# Side-chain changes in a minibinder against beta-hydroxyacyl-ACP dehydratase

The target is a beta-hydroxyacyl-ACP dehydratase from Planctomycetota.

Target sequence: MHFDLVDAVLNQTETSITTIKHVSGAEEYLRDHFAGFPVLPGVMMLEAMVQAARRLVETGRDPAEPPLVLGAVRGLKYGRFVPPGCSLVVHCEAAPPADDGSIDIRANADVREPDGTMSDQKAASGRLTLRPARTRQPR

Starting binder: GPESPEDLTPEQAFELELKGMRILLALAPLDREATKELLKVYVAVYVDAFKGKGVPEFTDELADEVVDDVEALR

Predicted structure:
Amino acid sequence: MHFDLVDAVLNQTETSITTIKHVSGAEEYLRDHFAGFPVLPGVMMLEAMVQAARRLVETGRDPAEPPLVLGAVRGLKYGRFVPPGCSLVVHCEAAPPADDGSIDIRANADVREPDGTMSDQKAASGRLTLRPARTRQPR
Amino acid sequence: GPESPEDLTPEQAFELELKGMRILLALAPLDREATKELLKVYVAVYVDAFKGKGVPEFTDELADEVVDDVEALR
Repeated sequence: MHFDLVDAVLNQTETSITTIKHVSGAEEYLRDHFAGFPVLPGVMMLEAMVQAARRLVETGRDPAEPPLVLGAVRGLKYGRFVPPGCSLVVHCEAAPPADDGSIDIRANADVREPDGTMSDQKAASGRLTLRPARTRQPR
Repeated sequence: GPESPEDLTPEQAFELELKGMRILLALAPLDREATKELLKVYVAVYVDAFKGKGVPEFTDELADEVVDDVEALR
């Protein structure tokens, strides 16, 4: 089992997906490497957005085609910190595939507070390009 | 230490990012050279997100230290 940053899919259409990842106080990256302020690192937010985007674009994809991998990140902005007890709520919108099979994604990560309300500040936003793998890669 | 996440210095914030990068890289089935290249990509994305402002210098020596840590986690 690899490091999964998608606990559940809350909604999915042909061109969009919403996922959720709970930030636990027991996460390994919080246990051994923090003094005082355990928060979800930005690179974990990026990876959660990538994993959500891959779930969207891989749905119904011919397994004979190369898997889609992260090829580019543009316009990435990190916003508020996401401490334990919050959840990261990721929304991705996919554009139609380009001629080379690449897919542009608009991605946003929002925060659900421990009381279940949504924060008015985003955790992250950006644009991703997923591209067909150029070499053999595990699915 | 800091009273809240907003009190992190740029150095503390970057160290947090490097900790996340170590974990993600440790789970990737990559040799050392590929691990170091992916680390550089993660750092470049981070630097770009802040337009270079307040991000500590990321030297090749620091990259080797991070990759050493990643290999120790594996």

All structures and outcomes here are computer predictions, and binding has not been measured.

## Step 1: A34E

A34, in the binder's second helix, has no steady contact with the target. With glutamate here, computed binding goes up. The binder shifts, and E34 forms salt bridges with target R131 and R134, plus hydrogen bonds to T135 and the R134 backbone. Placing an acid beside two arginines probably explains the gain. This variant becomes the parent, the design on which further changes are made and judged.

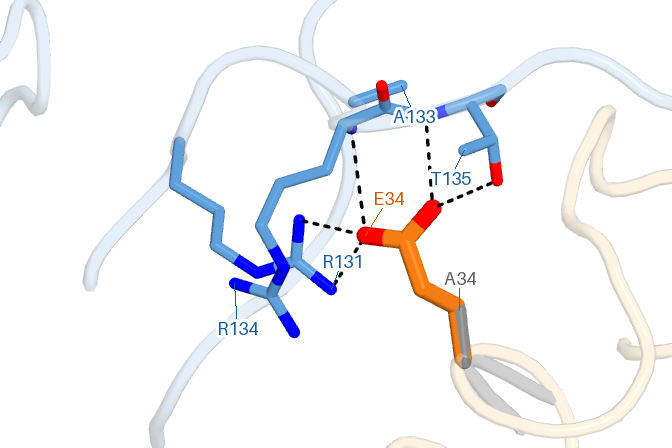
A34E beside target R131, R134 and T135, with the old binder laid onto the new pose; the old side chain is gray, the new one orange and target residues blue. Throughout, dashed lines are the polar contacts of just the one model drawn; the text goes by what most predictions agree on, which may be fewer bonds.

## Step 2: K19V

In the first helix, binder K19 rests against target H33 and F34. Valine is predicted to bind about as well, so the parent stays. V19 keeps only the H33 contact, suggesting that lysine's charge and reach add little.

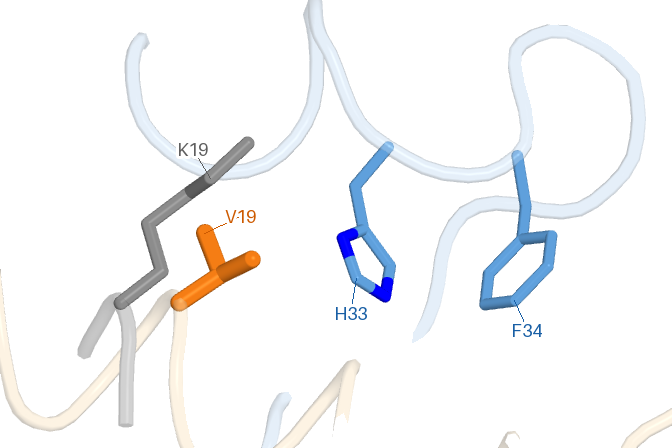
K19V with target H33 and F34.

## Step 3: V41N

Binder V41, in helix 2, grazes the target strand at G71, A72 and V73. The modelled interaction gets much weaker with asparagine, and valine is kept. N41 hydrogen-bonds to the V73 backbone, but that may not repay the cost of taking a polar amide out of water.

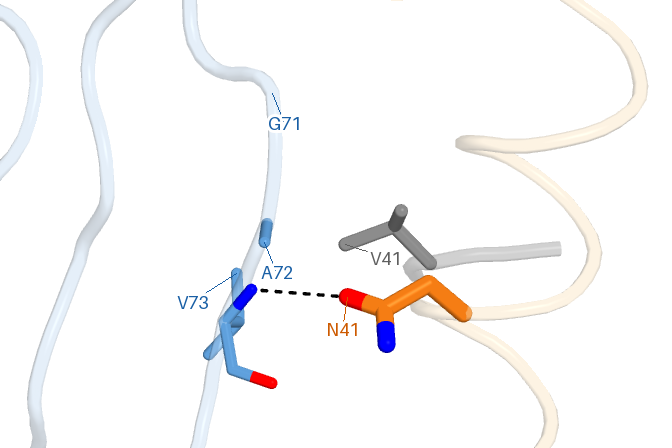
V41N next to target G71, A72 and V73.

## Step 4: G20Y+E34Y

Binder G20, in helix 1, lightly touches target F34 and V43, while binder E34 engages target R131, R134 and T135. The pair is predicted to bind worse and is dropped.

In a shifted pose, Y20 lies against target Y29, H33, P41 and M44 and hydrogen-bonds to the Y29 backbone. Y34 meets only target V69. The lost salt bridges are a plausible cause, though this step cannot separate the two changes.

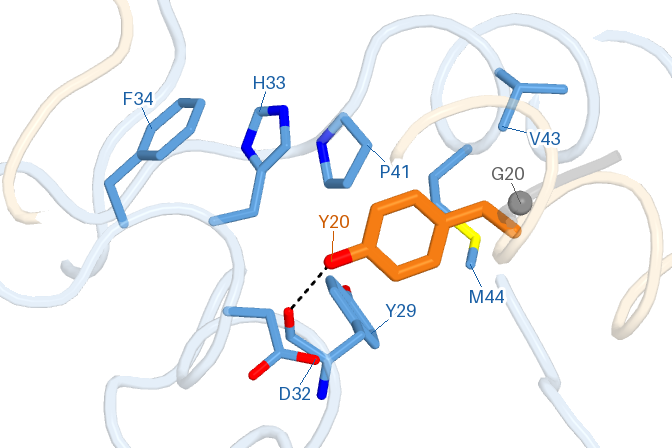
G20Y among target Y29, H33, P41 and M44.

## Step 5: V45G

V45, on the binder's second helix, sits against target V73 and L76. Removing its side chain sends computed binding up sharply, making this the new parent.

G45 hardly touches those residues, but binder V41 now packs against target G71, and binder Y42 hydrogen-bonds to target E47. Glycine usually destabilizes a helix, so the gain suggests that valine was keeping its neighbours from seating well.

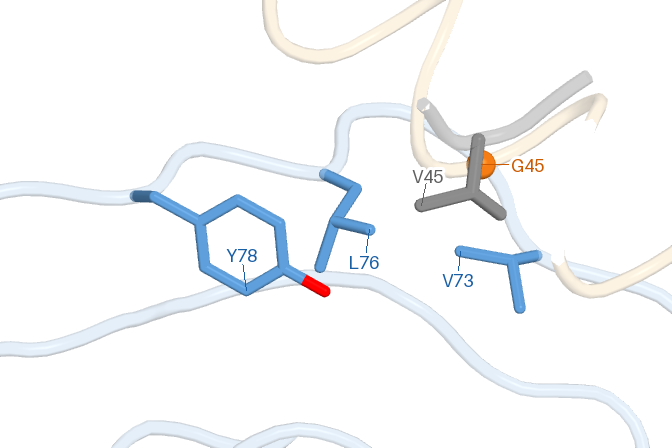
V45G facing target V73, L76 and Y78.

## Step 6: E37D

Binder E37, in helix 2, forms salt bridges with target R131 and R134. Shortening it leaves computed binding about level, and the parent stands. D37 pairs only with R134, while binder D31 gains hydrogen bonds to target T135 and Q137, which may compensate.

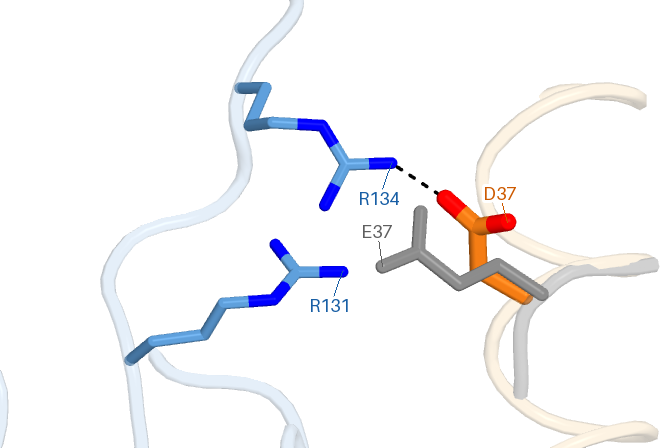
E37D with target R131 and R134.

## Step 7: G20Y

In the current parent, G20 just brushes target V43 and M44. Tyrosine alone makes little difference to the modelled interaction and is not retained. It again contacts target Y29, H33, P41 and M44, so a larger interface need not be a better one. The result also points to E34Y as the liability in step 4, although the parent has since changed.

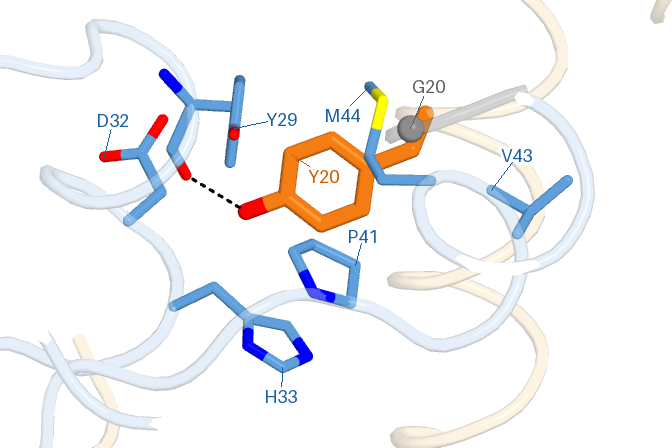
G20Y near target Y29, H33, V43 and M44.

## Step 8: D48S

Binder D48, in helix 2, hydrogen-bonds to the backbone of target G75 and L76. The serine variant is predicted to bind much like the parent, which is kept. S48 scarcely reaches either residue, so those bonds appear to offer little over bonds to water.

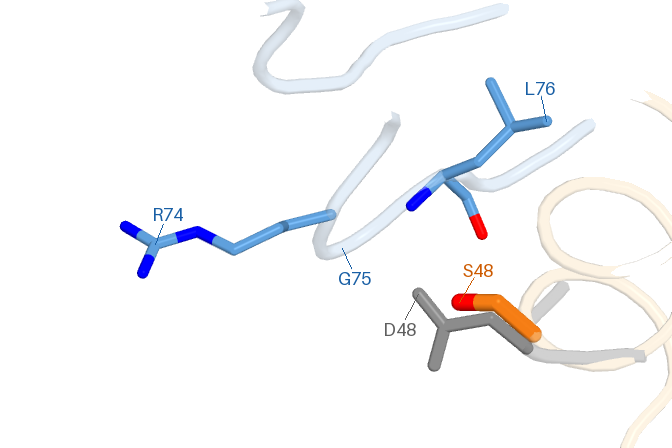
D48S beside target R74, G75 and L76.

## Step 9: E34W+Y42T

Binder E34 pairs with target R131 and hydrogen-bonds to R134 and T135. Binder Y42 lies against target V43, L46 and L70 and bonds to E47. Computed binding drops steeply when both are replaced, and neither change is kept.

The pose shifts, leaving W34 against target L70 and T42 against V43. Both sets of polar contacts are gone, and either loss could be responsible.

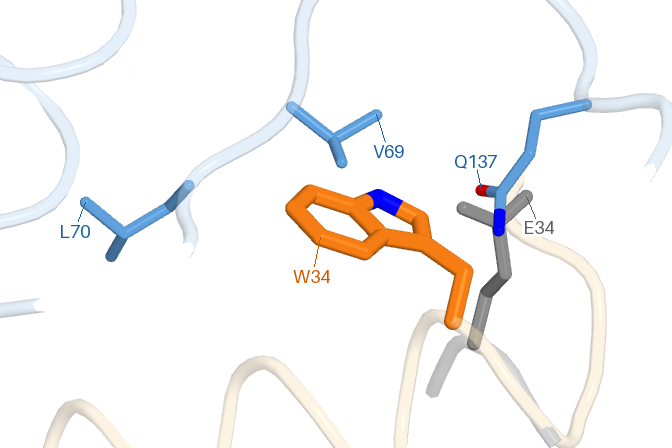
E34W with target V69, L70 and Q137, the old binder laid onto the new pose.

## Step 10: E17L

From helix 1, binder E17 hydrogen-bonds to the backbone of target G42 and V43. Leucine is predicted to bind far worse, so glutamate stays. L17 still touches V43 but cannot make these bonds. The carboxylate probably satisfies exposed backbone NH groups at the start of a target helix, a site well suited to negative charge.

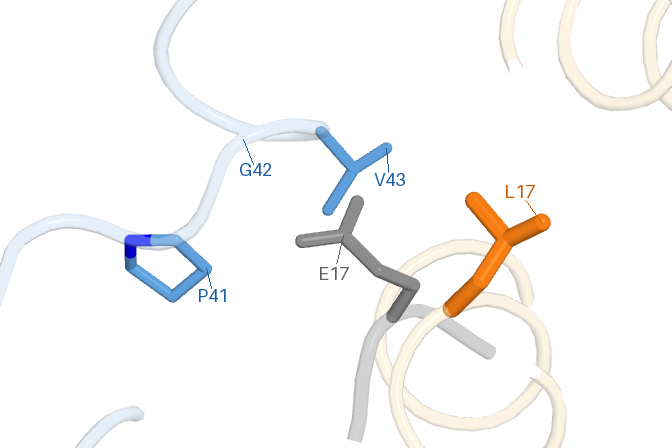
E17L at target P41, G42 and V43.

## Step 11: L8I

L8, in the binder's opening loop, makes glancing contact with target F34. With isoleucine the modelled interaction is essentially unchanged, and so is the parent. I8 packs more fully against F34, while binder P5 loses target V39, perhaps an even trade.

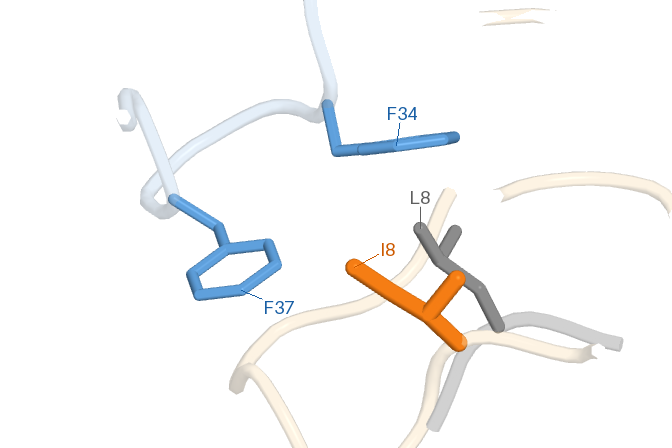
L8I near target F34 and F37.

## Step 12: V41Q

Binder V41 now nestles against target L70, G71 and A72. Computed binding goes down with glutamine, which is discarded.

Q41 keeps those contacts and adds hydrogen bonds to the G71 and V73 backbone, but binder E37 loses its salt bridges to target R131 and R134. As with asparagine, an amide seems to suit this spot less well than a compact nonpolar group.

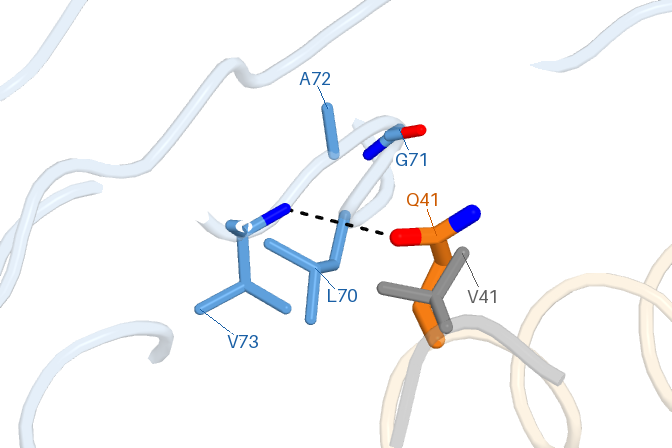
V41Q along target L70, G71, A72 and V73.

## Step 13: L24I+A28Y

Binder L24, in helix 1, contacts target F3, V43, M44 and E47; binder A28, in the following loop, has no steady partner. The modelled interaction gets stronger, and both changes pass into the parent.

I24 keeps all but the F3 contact. Y28 packs against target E47 and V69 and hydrogen-bonds to E47. The tyrosine's added reach could explain the gain, but neither change is tested alone.

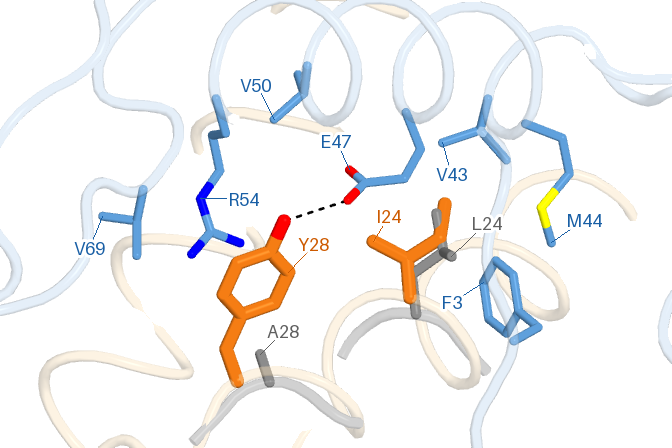
L24I+A28Y with target F3, V43, M44, E47 and V69.

## Step 14: S4W

Binder S4, in the opening loop, skims target F37. Computed binding holds steady with tryptophan, so serine remains. W4 lies against target F37 and F81, but ordering a flexible chain end may cost as much as the aromatic contacts return.

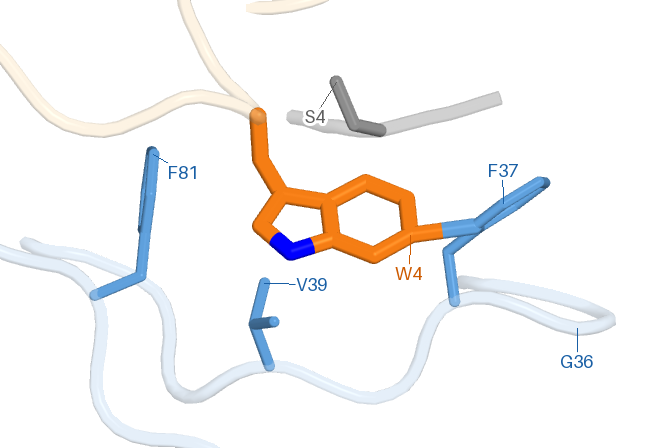
S4W near target F37 and F81, the old binder laid onto the new pose.

## Step 15: L27S

At the end of helix 1, binder L27 leans on target H2 and F3. Serine is predicted to bind about equally well and is not adopted. S27 only grazes target M1 and F3, suggesting that packing against the target's N-terminus is dispensable.

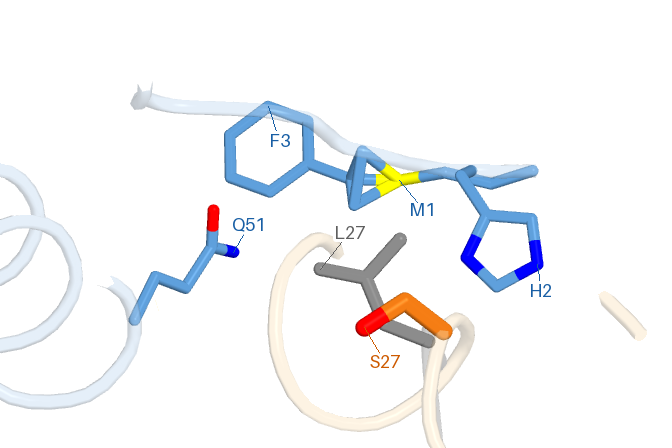
L27S beside target M1, H2 and F3.

## Step 16: P5F

The binder's loop residue P5 touches target F37, V39 and F81. Phenylalanine has no clear effect on computed binding, and the parent stays. F5 meets the same residues, so proline may already cover this hydrophobic patch adequately.

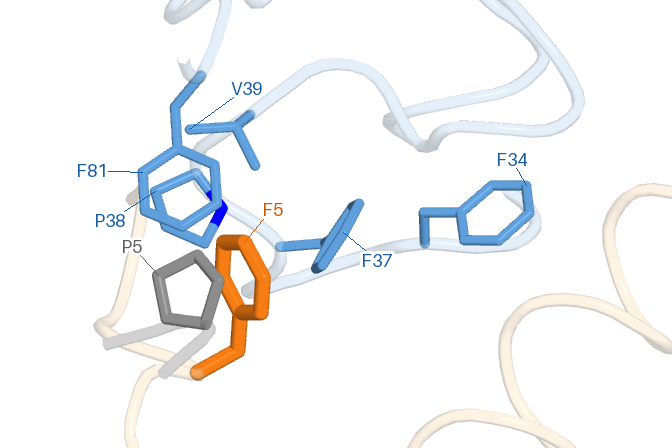
P5F among target F37, V39 and F81.

## Step 17: D48E

In this parent, D48 has only slight contact with target G75 and L76. Lengthening it leaves the modelled interaction much as it was, and aspartate is retained. E48 reaches target R74 and hydrogen-bonds to the G75 backbone. Together with D48S, this suggests a tolerant position.

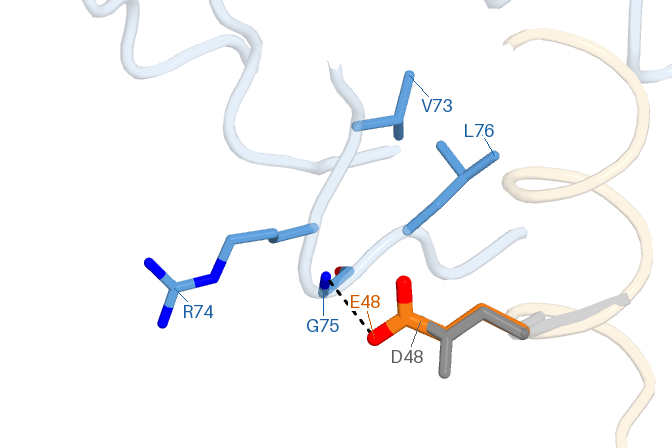
D48E next to target R74, G75 and L76.

## Step 18: E17M+V41W

Binder E17 bonds to the backbone of target G42 and V43, and binder V41 rests on target L70, G71 and A72. The double variant is predicted to bind worse and is set aside.

M17 touches V43 without the hydrogen bonds, while W41 keeps valine's partners and bonds to the G71 backbone. Losing the carboxylate would fit step 10, but position 41 is also sensitive, so the cause remains unresolved.

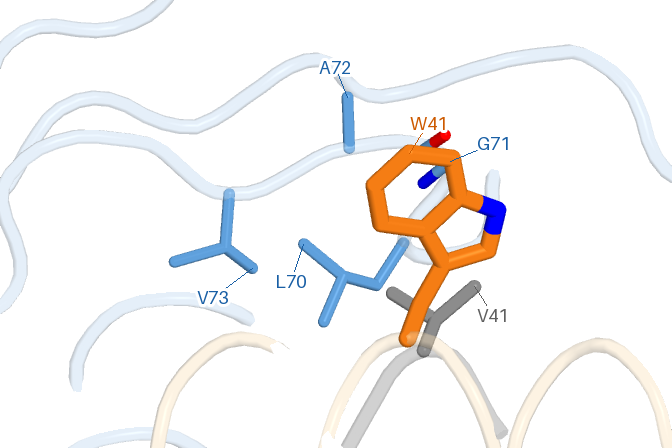
V41W against target L70, G71, A72 and V73.

## The design with L24I+A28Y+A34E+V45G

The best design is the parent from step 13, predicted to bind far better than the start and modelled with a confident interface.

Final binder: GPESPEDLTPEQAFELELKGMRIILALYPLDREETKELLKVYVAGYVDAFKGKGVPEFTDELADEVVDDVEALR

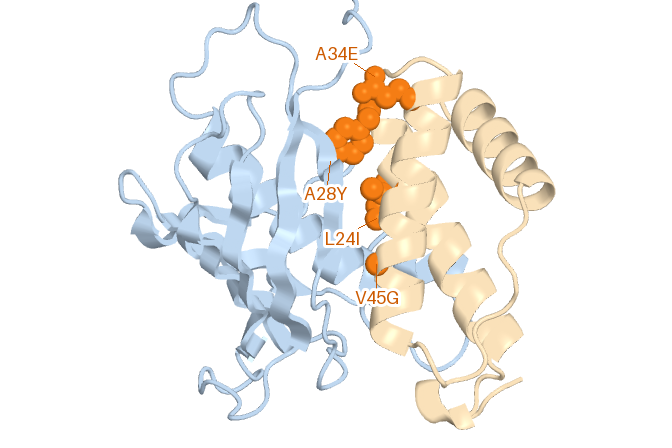
The final complex, with the target pale blue, the binder pale orange and the side chains changed by L24I+A28Y+A34E+V45G as orange spheres.

## What this target wants from a binder

The predictions favor two acidic anchors on the binder: E17 at the backbone of target G42 and V43, and E34 at target R131, R134 and T135. Along the target segment from L70 to L76, they favor a close fit, with compact, nonpolar valine at binder position 41 and glycine rather than valine at 45.

Binder I24 and Y28 are favored as a pair around target V43, M44, E47 and V69. Binder Y42 also combines nonpolar packing with a hydrogen bond to target E47, although its contribution is never isolated.

The models argue against hydrophobic replacements for either acidic anchor and against amides at position 41, even when these add hydrogen bonds. The single changes tried at binder positions 4, 5, 8, 19, 20, 27, 37 and 48 leave computed binding about the same, so extra contacts there are not in themselves a reason to keep a change.